Interface mutations in a minibinder against a HIT domain-containing protein

Target, a HIT domain-containing protein: MDYQGNDFYCEQVLSGKVKPRMVKEDKACLAFYHTKPFWPVHIVVIPKLHVPSLTQLGSYSASDLQHLICFVAEVAAMVENQYGAARVLTNLGQYQDSKHLHFHINFGSPDEV

Starting binder, 85 residues: GPPGETPEQRKARIAFEKRADALLAQIEPLEKQEQAALASFKKKGDSASRKRAVKLDLKINALYYEYLMALMEAISHGVDTKKFN

Computed backbone of the complex, before any changes:
Amino acid sequence: MDYQGNDFYCEQVLSGKVKPRMVKEDKACLAFYHTKPFWPVHIVVIPKLHVPSLTQLGSYSASDLQHLICFVAEVAAMVENQYGAARVLTNLGQYQDSKHLHFHINFGSPDEV
Amino acid sequence: GPPGETPEQRKARIAFEKRADALLAQIEPLEKQEQAALASFKKKGDSASRKRAVKLDLKINALYYEYLMALMEAISHGVDTKKFN
């Protein structure tokens, strides 16, 4: 299945057909809890514009990236404030499940899932 | 029901509405308990309150996943889902 097939859930969320467990949204970015969490607190941030990865930004401008990173920082701050700690990561290449840039903001041990 | 709804769409919509109501009824009290546990952790900094908040968050997330699956099933049958956002 190609990249578009792997994005079906994201397409349903971005089109407004499906409302996930929301964290934050603005005109450019969306944050919601991961449906199959790897950590007990696991939030994803995605740009609404299709961006393949952090190392393949395509048409994403410097100001678009700055906005995304600020949005990520705001979500990460919420997790840190609520739980006392947070991790932020983004997968590249073979670690990506789909070719749409995700930031994973998380807390806790995978053993707790 | 909605104008132009087929019998199959109506059946799927009613099944979804029933399941969604049941799930949201379970989620609401858990969200209240989670907020209380997070507030307690903020005040005391204790491991027990944080563990309780984490466990509640996982349970809430699992219920949201069930809601998502029910919604996707309804969409697969052509149900208009805009009113459920």

The binder met the target with two helices and a trailing loop. At one end of the site, binder L38 and F41 on helix 1 and R50, V54 and L58 on helix 2 covered a patch around target P40, Q82, Y83 and F107. In the middle, binder E34 and D57 formed salt bridges with target R21. The rest of helix 2 ran past target T35, Y9 and V18, and the binder's loop reached the target backbone from G16 to K19.

All structures and binding outcomes described here were computed, and none was measured. Each mutant was built on and compared with the template, meaning the best design so far, initially the starting binder.

D57S, on helix 2, was predicted to be neutral. Serine gave up the aspartate's salt bridge with target R21 but kept the hydrogen bond from its own backbone to that arginine. A negative charge therefore seemed dispensable here, and the template stayed unchanged.

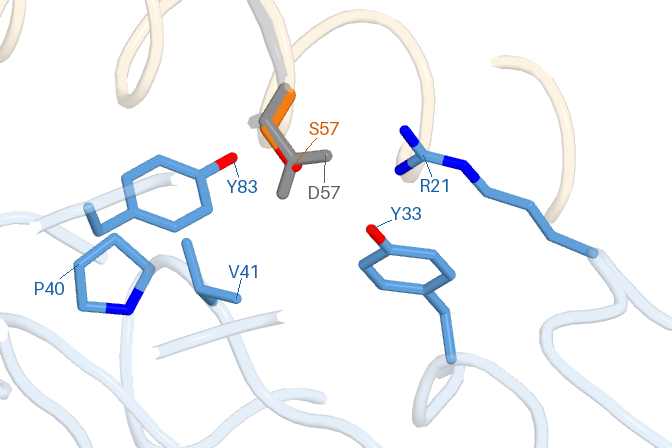
D57S near target R21, Y33 and P40, with the old side chain gray, the new one orange and target residues blue. Throughout, dashed lines are the polar contacts of just the one model drawn; the text follows the consensus of the predictions, so the two can differ.

D57N+L68V was predicted to bind more tightly and became the template. In place of the salt bridge, the asparagine hydrogen-bonded to target R21 and to the backbone of target P40. An amide can both donate and accept hydrogen bonds, which may have suited these partners. Further along helix 2, the smaller valine stayed against target Y9 and V18 but lost target T35. Neither mutation was tested alone, so the gain belonged to the pair.

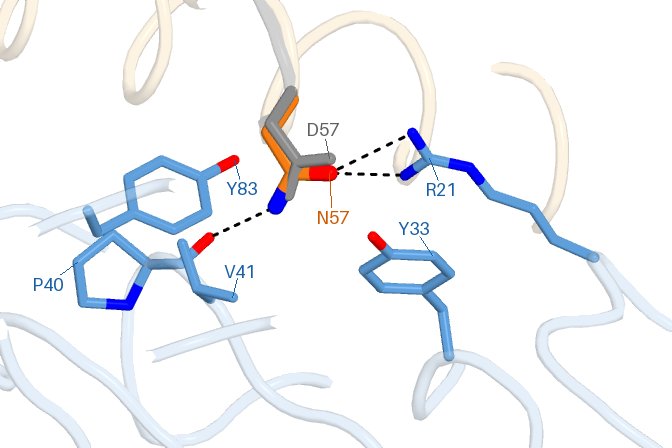
D57N beside target R21, P40 and V41.

The calculation strongly disfavored F41T+N57E. On helix 1, the phenylalanine had lain against target Q82 and Y83, whereas threonine only grazed target Q82. Glutamate restored a salt bridge to target R21 and touched target Y33, but gave up the asparagine's hydrogen bonds. Binder V54 also parted from target F107. Lost aromatic packing, lost hydrogen bonding or both could have been responsible.

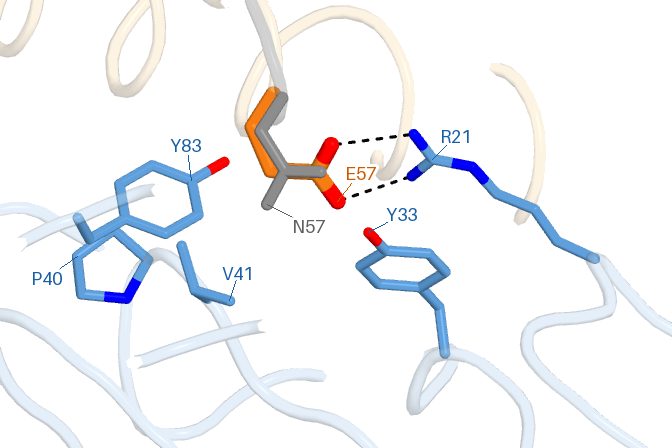
N57E with target R21, Y33 and P40.

Y64W+T81Q left predicted binding about the same and was not kept. On helix 2, tryptophan rested against target R21 as tyrosine had, consistent with either flat ring suiting an arginine. In the binder's loop, glutamine traded a hydrogen bond to the backbone of target K17 for packing against that residue.

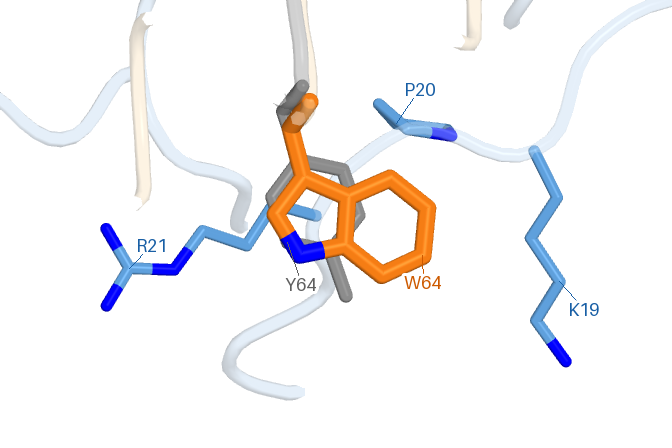
Y64W next to target K19, P20 and R21.

L38T+R50F was predicted to be highly deleterious. No reliable bound arrangement emerged, so only the old contacts offered clues. The leucine had covered target Q82 and Y83, while the arginine lay along target Y83 and F107 and hydrogen-bonded to the backbone of the former. Threonine offers less nonpolar surface, and a phenylalanine side chain cannot make that bond, so either could have undermined this patch.

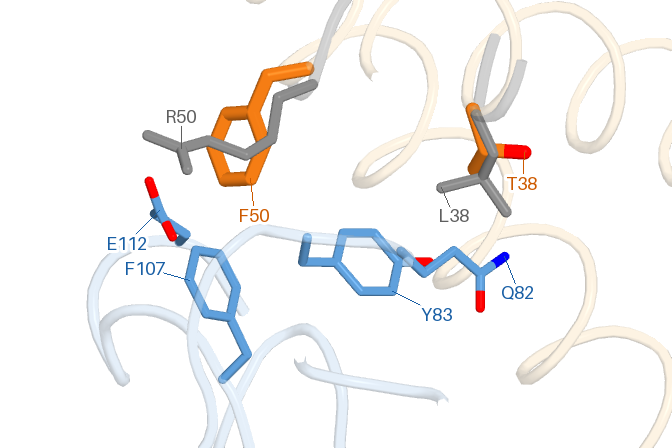
L38T and R50F with target Q82, Y83, F107 and E112.

V54K+N57Q was predicted to bind far more weakly, and it could not be placed on the target with confidence. The valine had sat among target P40, Y83 and F107, largely nonpolar surroundings where burying a charged lysine would probably be costly. Glutamine kept the amide of binder N57, but its extra length may have spoiled the bonds to target R21 and P40.

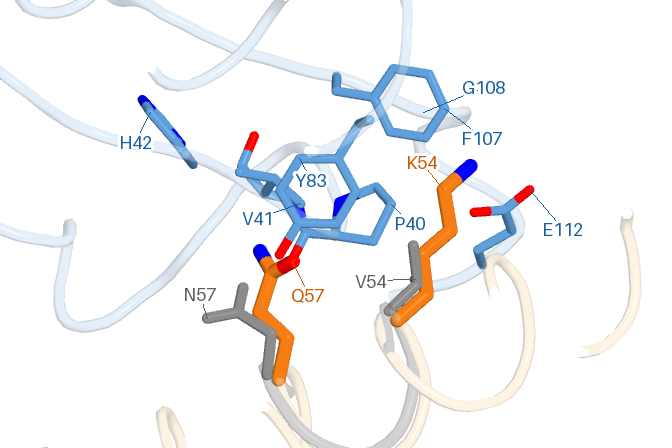
V54K and N57Q laid onto the earlier design's pose, near target P40, Y83 and F107.

A53I, a single mutation on helix 2, was strongly disfavored by the calculation. Alanine had scarcely reached target Y83, and isoleucine packed against it. However, binder L38 and F41 both lost that tyrosine, and binder V54 lost target F107. The larger side chain apparently acted as a wedge, making its own contact at the expense of its neighbors.

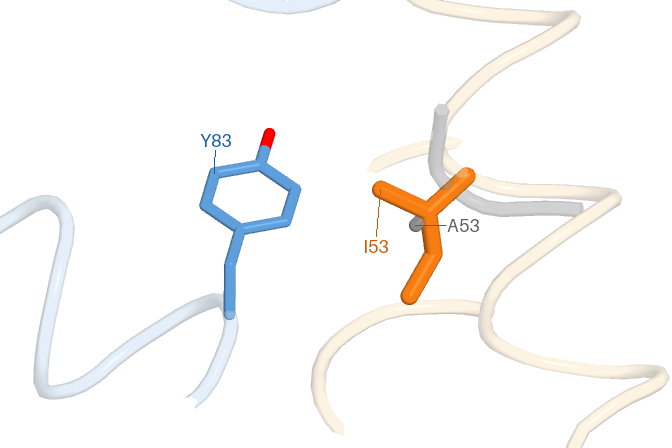
A53I beside target Y83.

L71Q was predicted to be beneficial and was carried into the template. Late in helix 2, glutamine preserved the leucine's contact with target V18 and added a hydrogen bond to the backbone of target K19. Binder Y64 gained packing with target P20, as did binder I75 with target K17. These gains seem to have outweighed the backbone-mediated hydrogen bonds lost at binder N57, N61 and N85. A target loop often leaves backbone groups free for a polar side chain to engage.

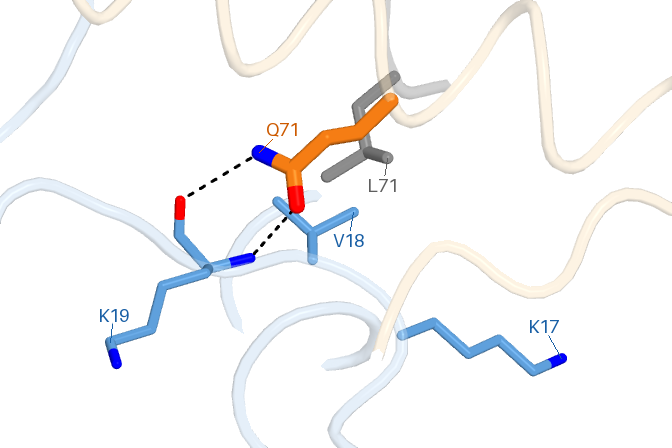
L71Q alongside target K17, V18 and K19.

The calculation was indifferent to L58M+V68W, and the template was retained. Methionine touched target P40 just as leucine had. Tryptophan kept the valine's contacts, extended to target Y3 and F8, and hydrogen-bonded to target Q12. Binder N57 and N61 regained their lost bonds, while binder Q71 lost its bond to target K19. The contacts did not explain why this broader interface brought no predicted gain.

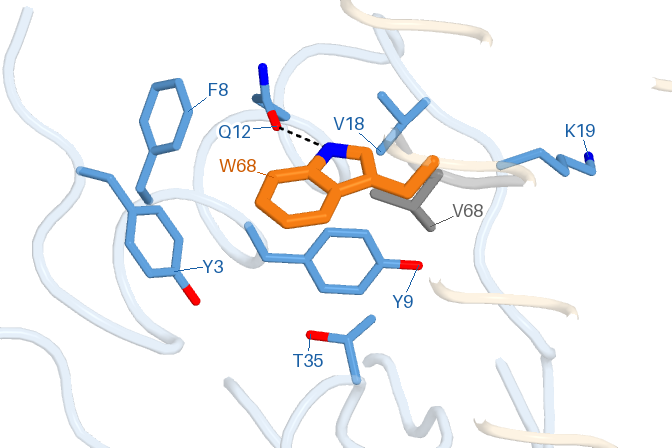
V68W among target Y3, F8, Y9, Q12 and V18.

For F41S+L58D, the prediction was much weaker binding, with no trustworthy model of the complex. Serine removed the ring that had covered target Q82 and Y83, and aspartate put a charge where leucine had met target P40. Both stripped nonpolar surface from the same end of the site, a plausible cause, although their shares could not be separated.

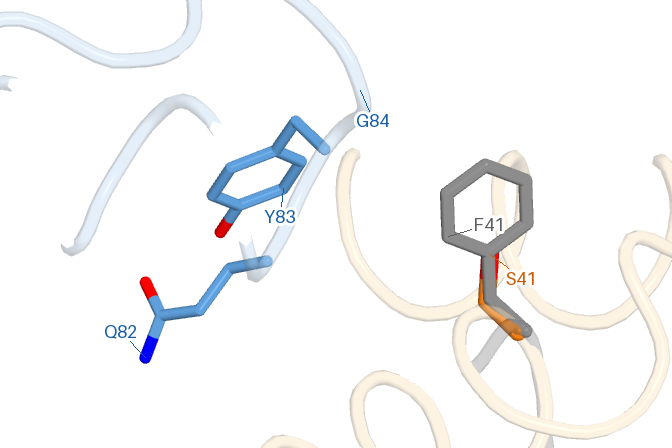
F41S laid onto the earlier design's pose, by target Q82, Y83 and G84.

F41D+Y64E was predicted to be severely deleterious. Aspartate only brushed target Q82 and no longer reached target Y83, and binder R50 came away from target F107. Glutamate stayed against target R21 without forming a salt bridge, and lost the tyrosine's contact with target P20. Hydrogen bonds gained elsewhere apparently could not make up for replacing the rings with acids.

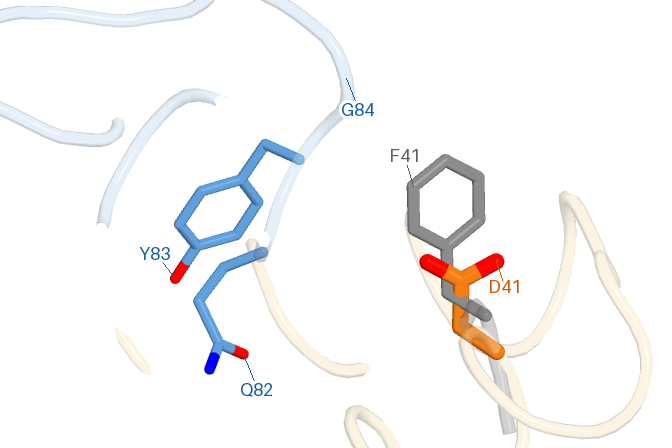
F41D with target Q82, Y83 and G84.

N61F, in the middle of helix 2, was predicted to bind much more weakly. The asparagine had hydrogen-bonded to target R21 in this template, and to the backbone of target H34 in earlier ones. Phenylalanine instead pressed against target Y33, H34 and P37, while binder E31 picked up a salt bridge to target R21. The result suggested that packing could not substitute for a hydrogen-bonding group at this position.

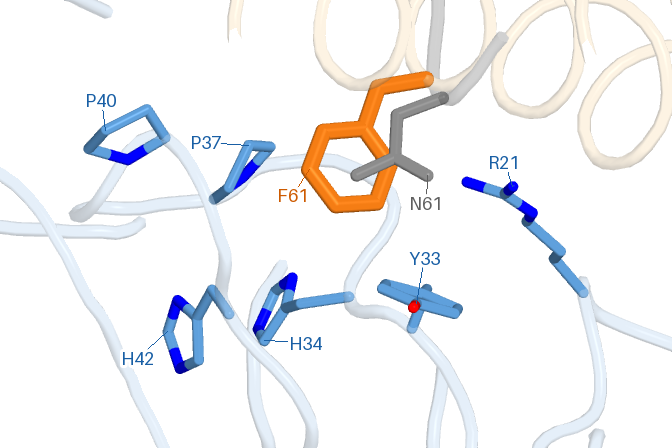
N61F among target R21, Y33, H34 and P37.

N61F+V68I was also heavily disfavored by the calculation. The phenylalanine again gave up the hydrogen bond, this time contacting only target P37, and binder Y65 lost target T35. Isoleucine kept target Y9 and V18 and added target P20. Since N61F alone had caused a large predicted loss, it was the likely cause here, and the isoleucine did not rescue it.

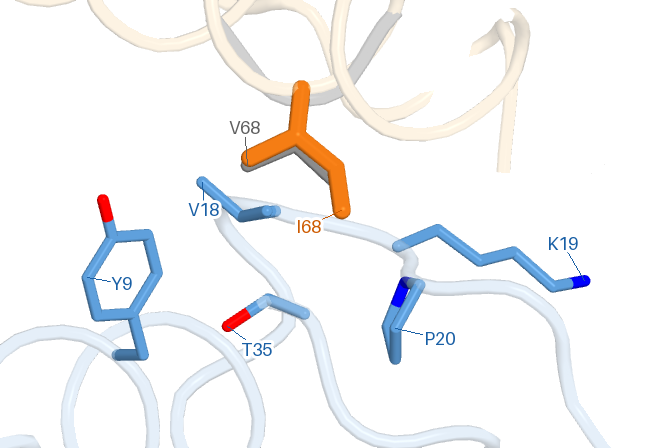
V68I near target Y9, V18 and P20.

The calculation favored E34L+I75N, which became the template. On helix 1, leucine surrendered the salt bridge to target R21 and only skimmed the target, but binder E31 took over that pairing. On helix 2, asparagine replaced the isoleucine's packing against target K17 with a hydrogen bond to its backbone. Binder N57 regained its backbone bond to target R21, and binder N61 its bond to target H34. The exchange at position 75 resembled L71Q, though either mutation could have supplied the gain.

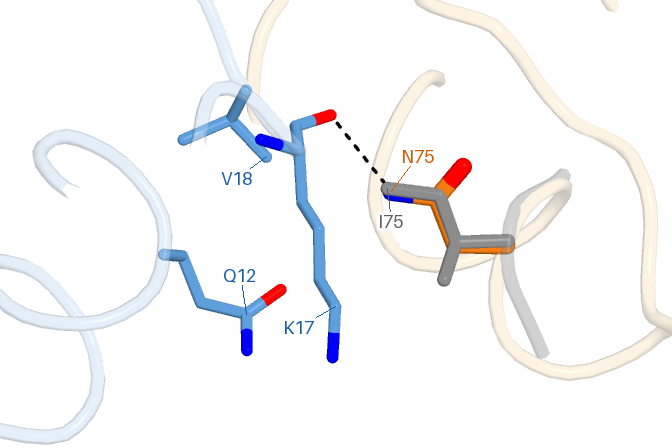
I75N beside target Q12, K17 and V18.

V54I+N61Y was predicted to bind about as tightly as the template and was set aside. Isoleucine held on to target P40 but lost target Y83 and F107. Tyrosine lay against target Y33 and P37 and hydrogen-bonded to the backbone of target H42 instead of target H34. Its hydroxyl may explain why this ring was tolerated where phenylalanine was not, although the template and accompanying mutation also differed.

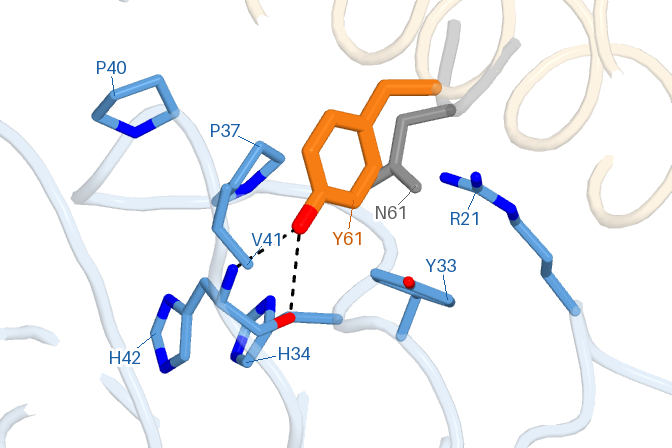
N61Y with target Y33, H34, P37 and H42.

A large loss of binding was predicted for Y65W+Q71Y. On helix 2, tryptophan kept the old contacts with target T35 and K36. The new tyrosine at position 71 leaned on target K17 and V18 but lacked the glutamine's bond to the backbone of target K19. Binder T81 also lost its bond to target K17, and binder K82 its contact with target G16. Added bulk may have pushed the two loops apart, though neither mutation was isolated.

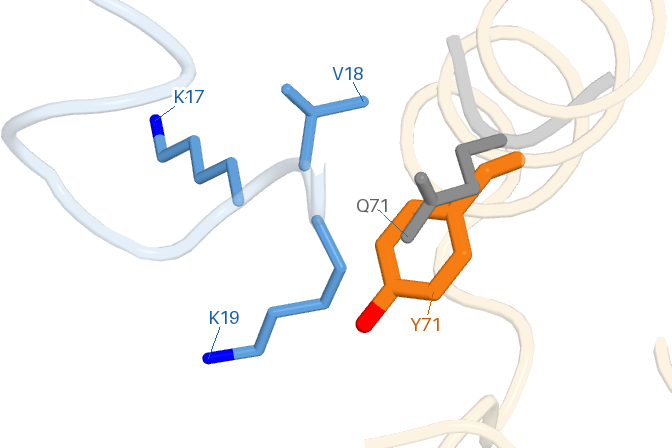
Q71Y next to target K17, V18 and K19.

E31H+L34Q, both on helix 1, came out neutral in the calculation and was not adopted. Histidine lost the salt bridge to target R21 and found no stable partner, while glutamine gained a hydrogen bond to target Y83. The two effects may have cancelled, or both may have been small.

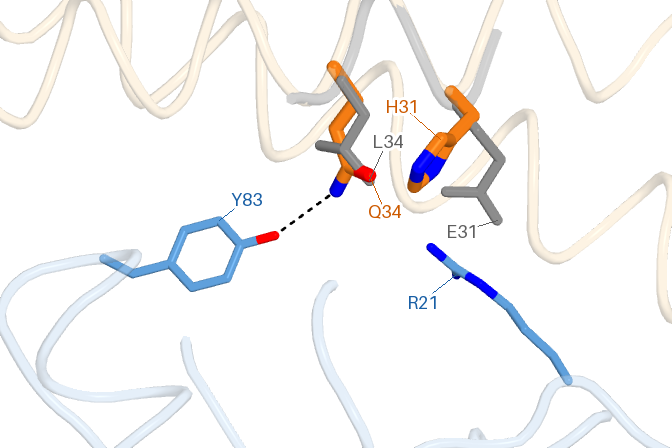
E31H and L34Q with target R21 and Y83.

The best design overall carried E34L+D57N+L68V+L71Q+I75N. It was predicted to bind far more tightly than the starting binder, and its interface was modelled with confidence.

Best design: GPPGETPEQRKARIAFEKRADALLAQIEPLEKQLQAALASFKKKGDSASRKRAVKLNLKINALYYEYVMAQMEANSHGVDTKKFN

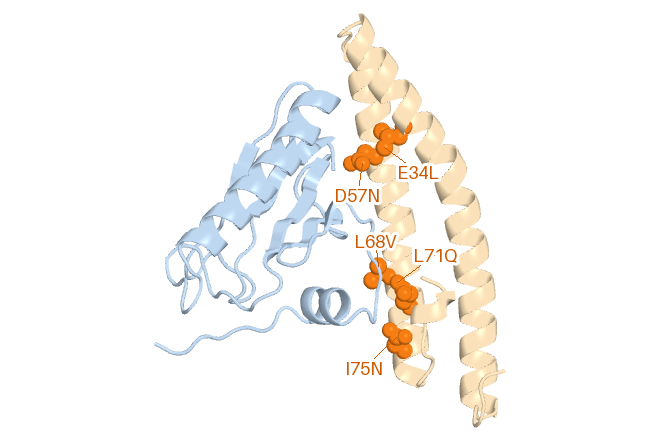
The final complex, with the target pale blue, the binder pale orange and side chains that differ from the start as orange spheres.

Taken together, the predictions favored close, largely nonpolar packing over target P40, Q82, Y83 and F107. Binder L38, F41, V54 and L58 supplied it, with R50 adding a hydrogen bond to the target backbone and a small A53 leaving room. Bulk at position 53 was strongly disfavored. So was every mutant that put a polar or charged residue at binder position 38, 41, 54 or 58, although each carried a second mutation.

Around target R21, the predictions favored hydrogen bonding, with no single salt bridge appearing essential. The best binder had asparagine at 57 and 61 and an aromatic ring at 64, and phenylalanine at 61 was a choice to avoid. Along target K17 to K19, the preferred designs offered amides at binder positions 71 and 75 to the target backbone, whereas larger rings at 65 and 71 together were disfavored. Valine sufficed at binder position 68, where mutants with larger side chains reached more of the target without any predicted benefit.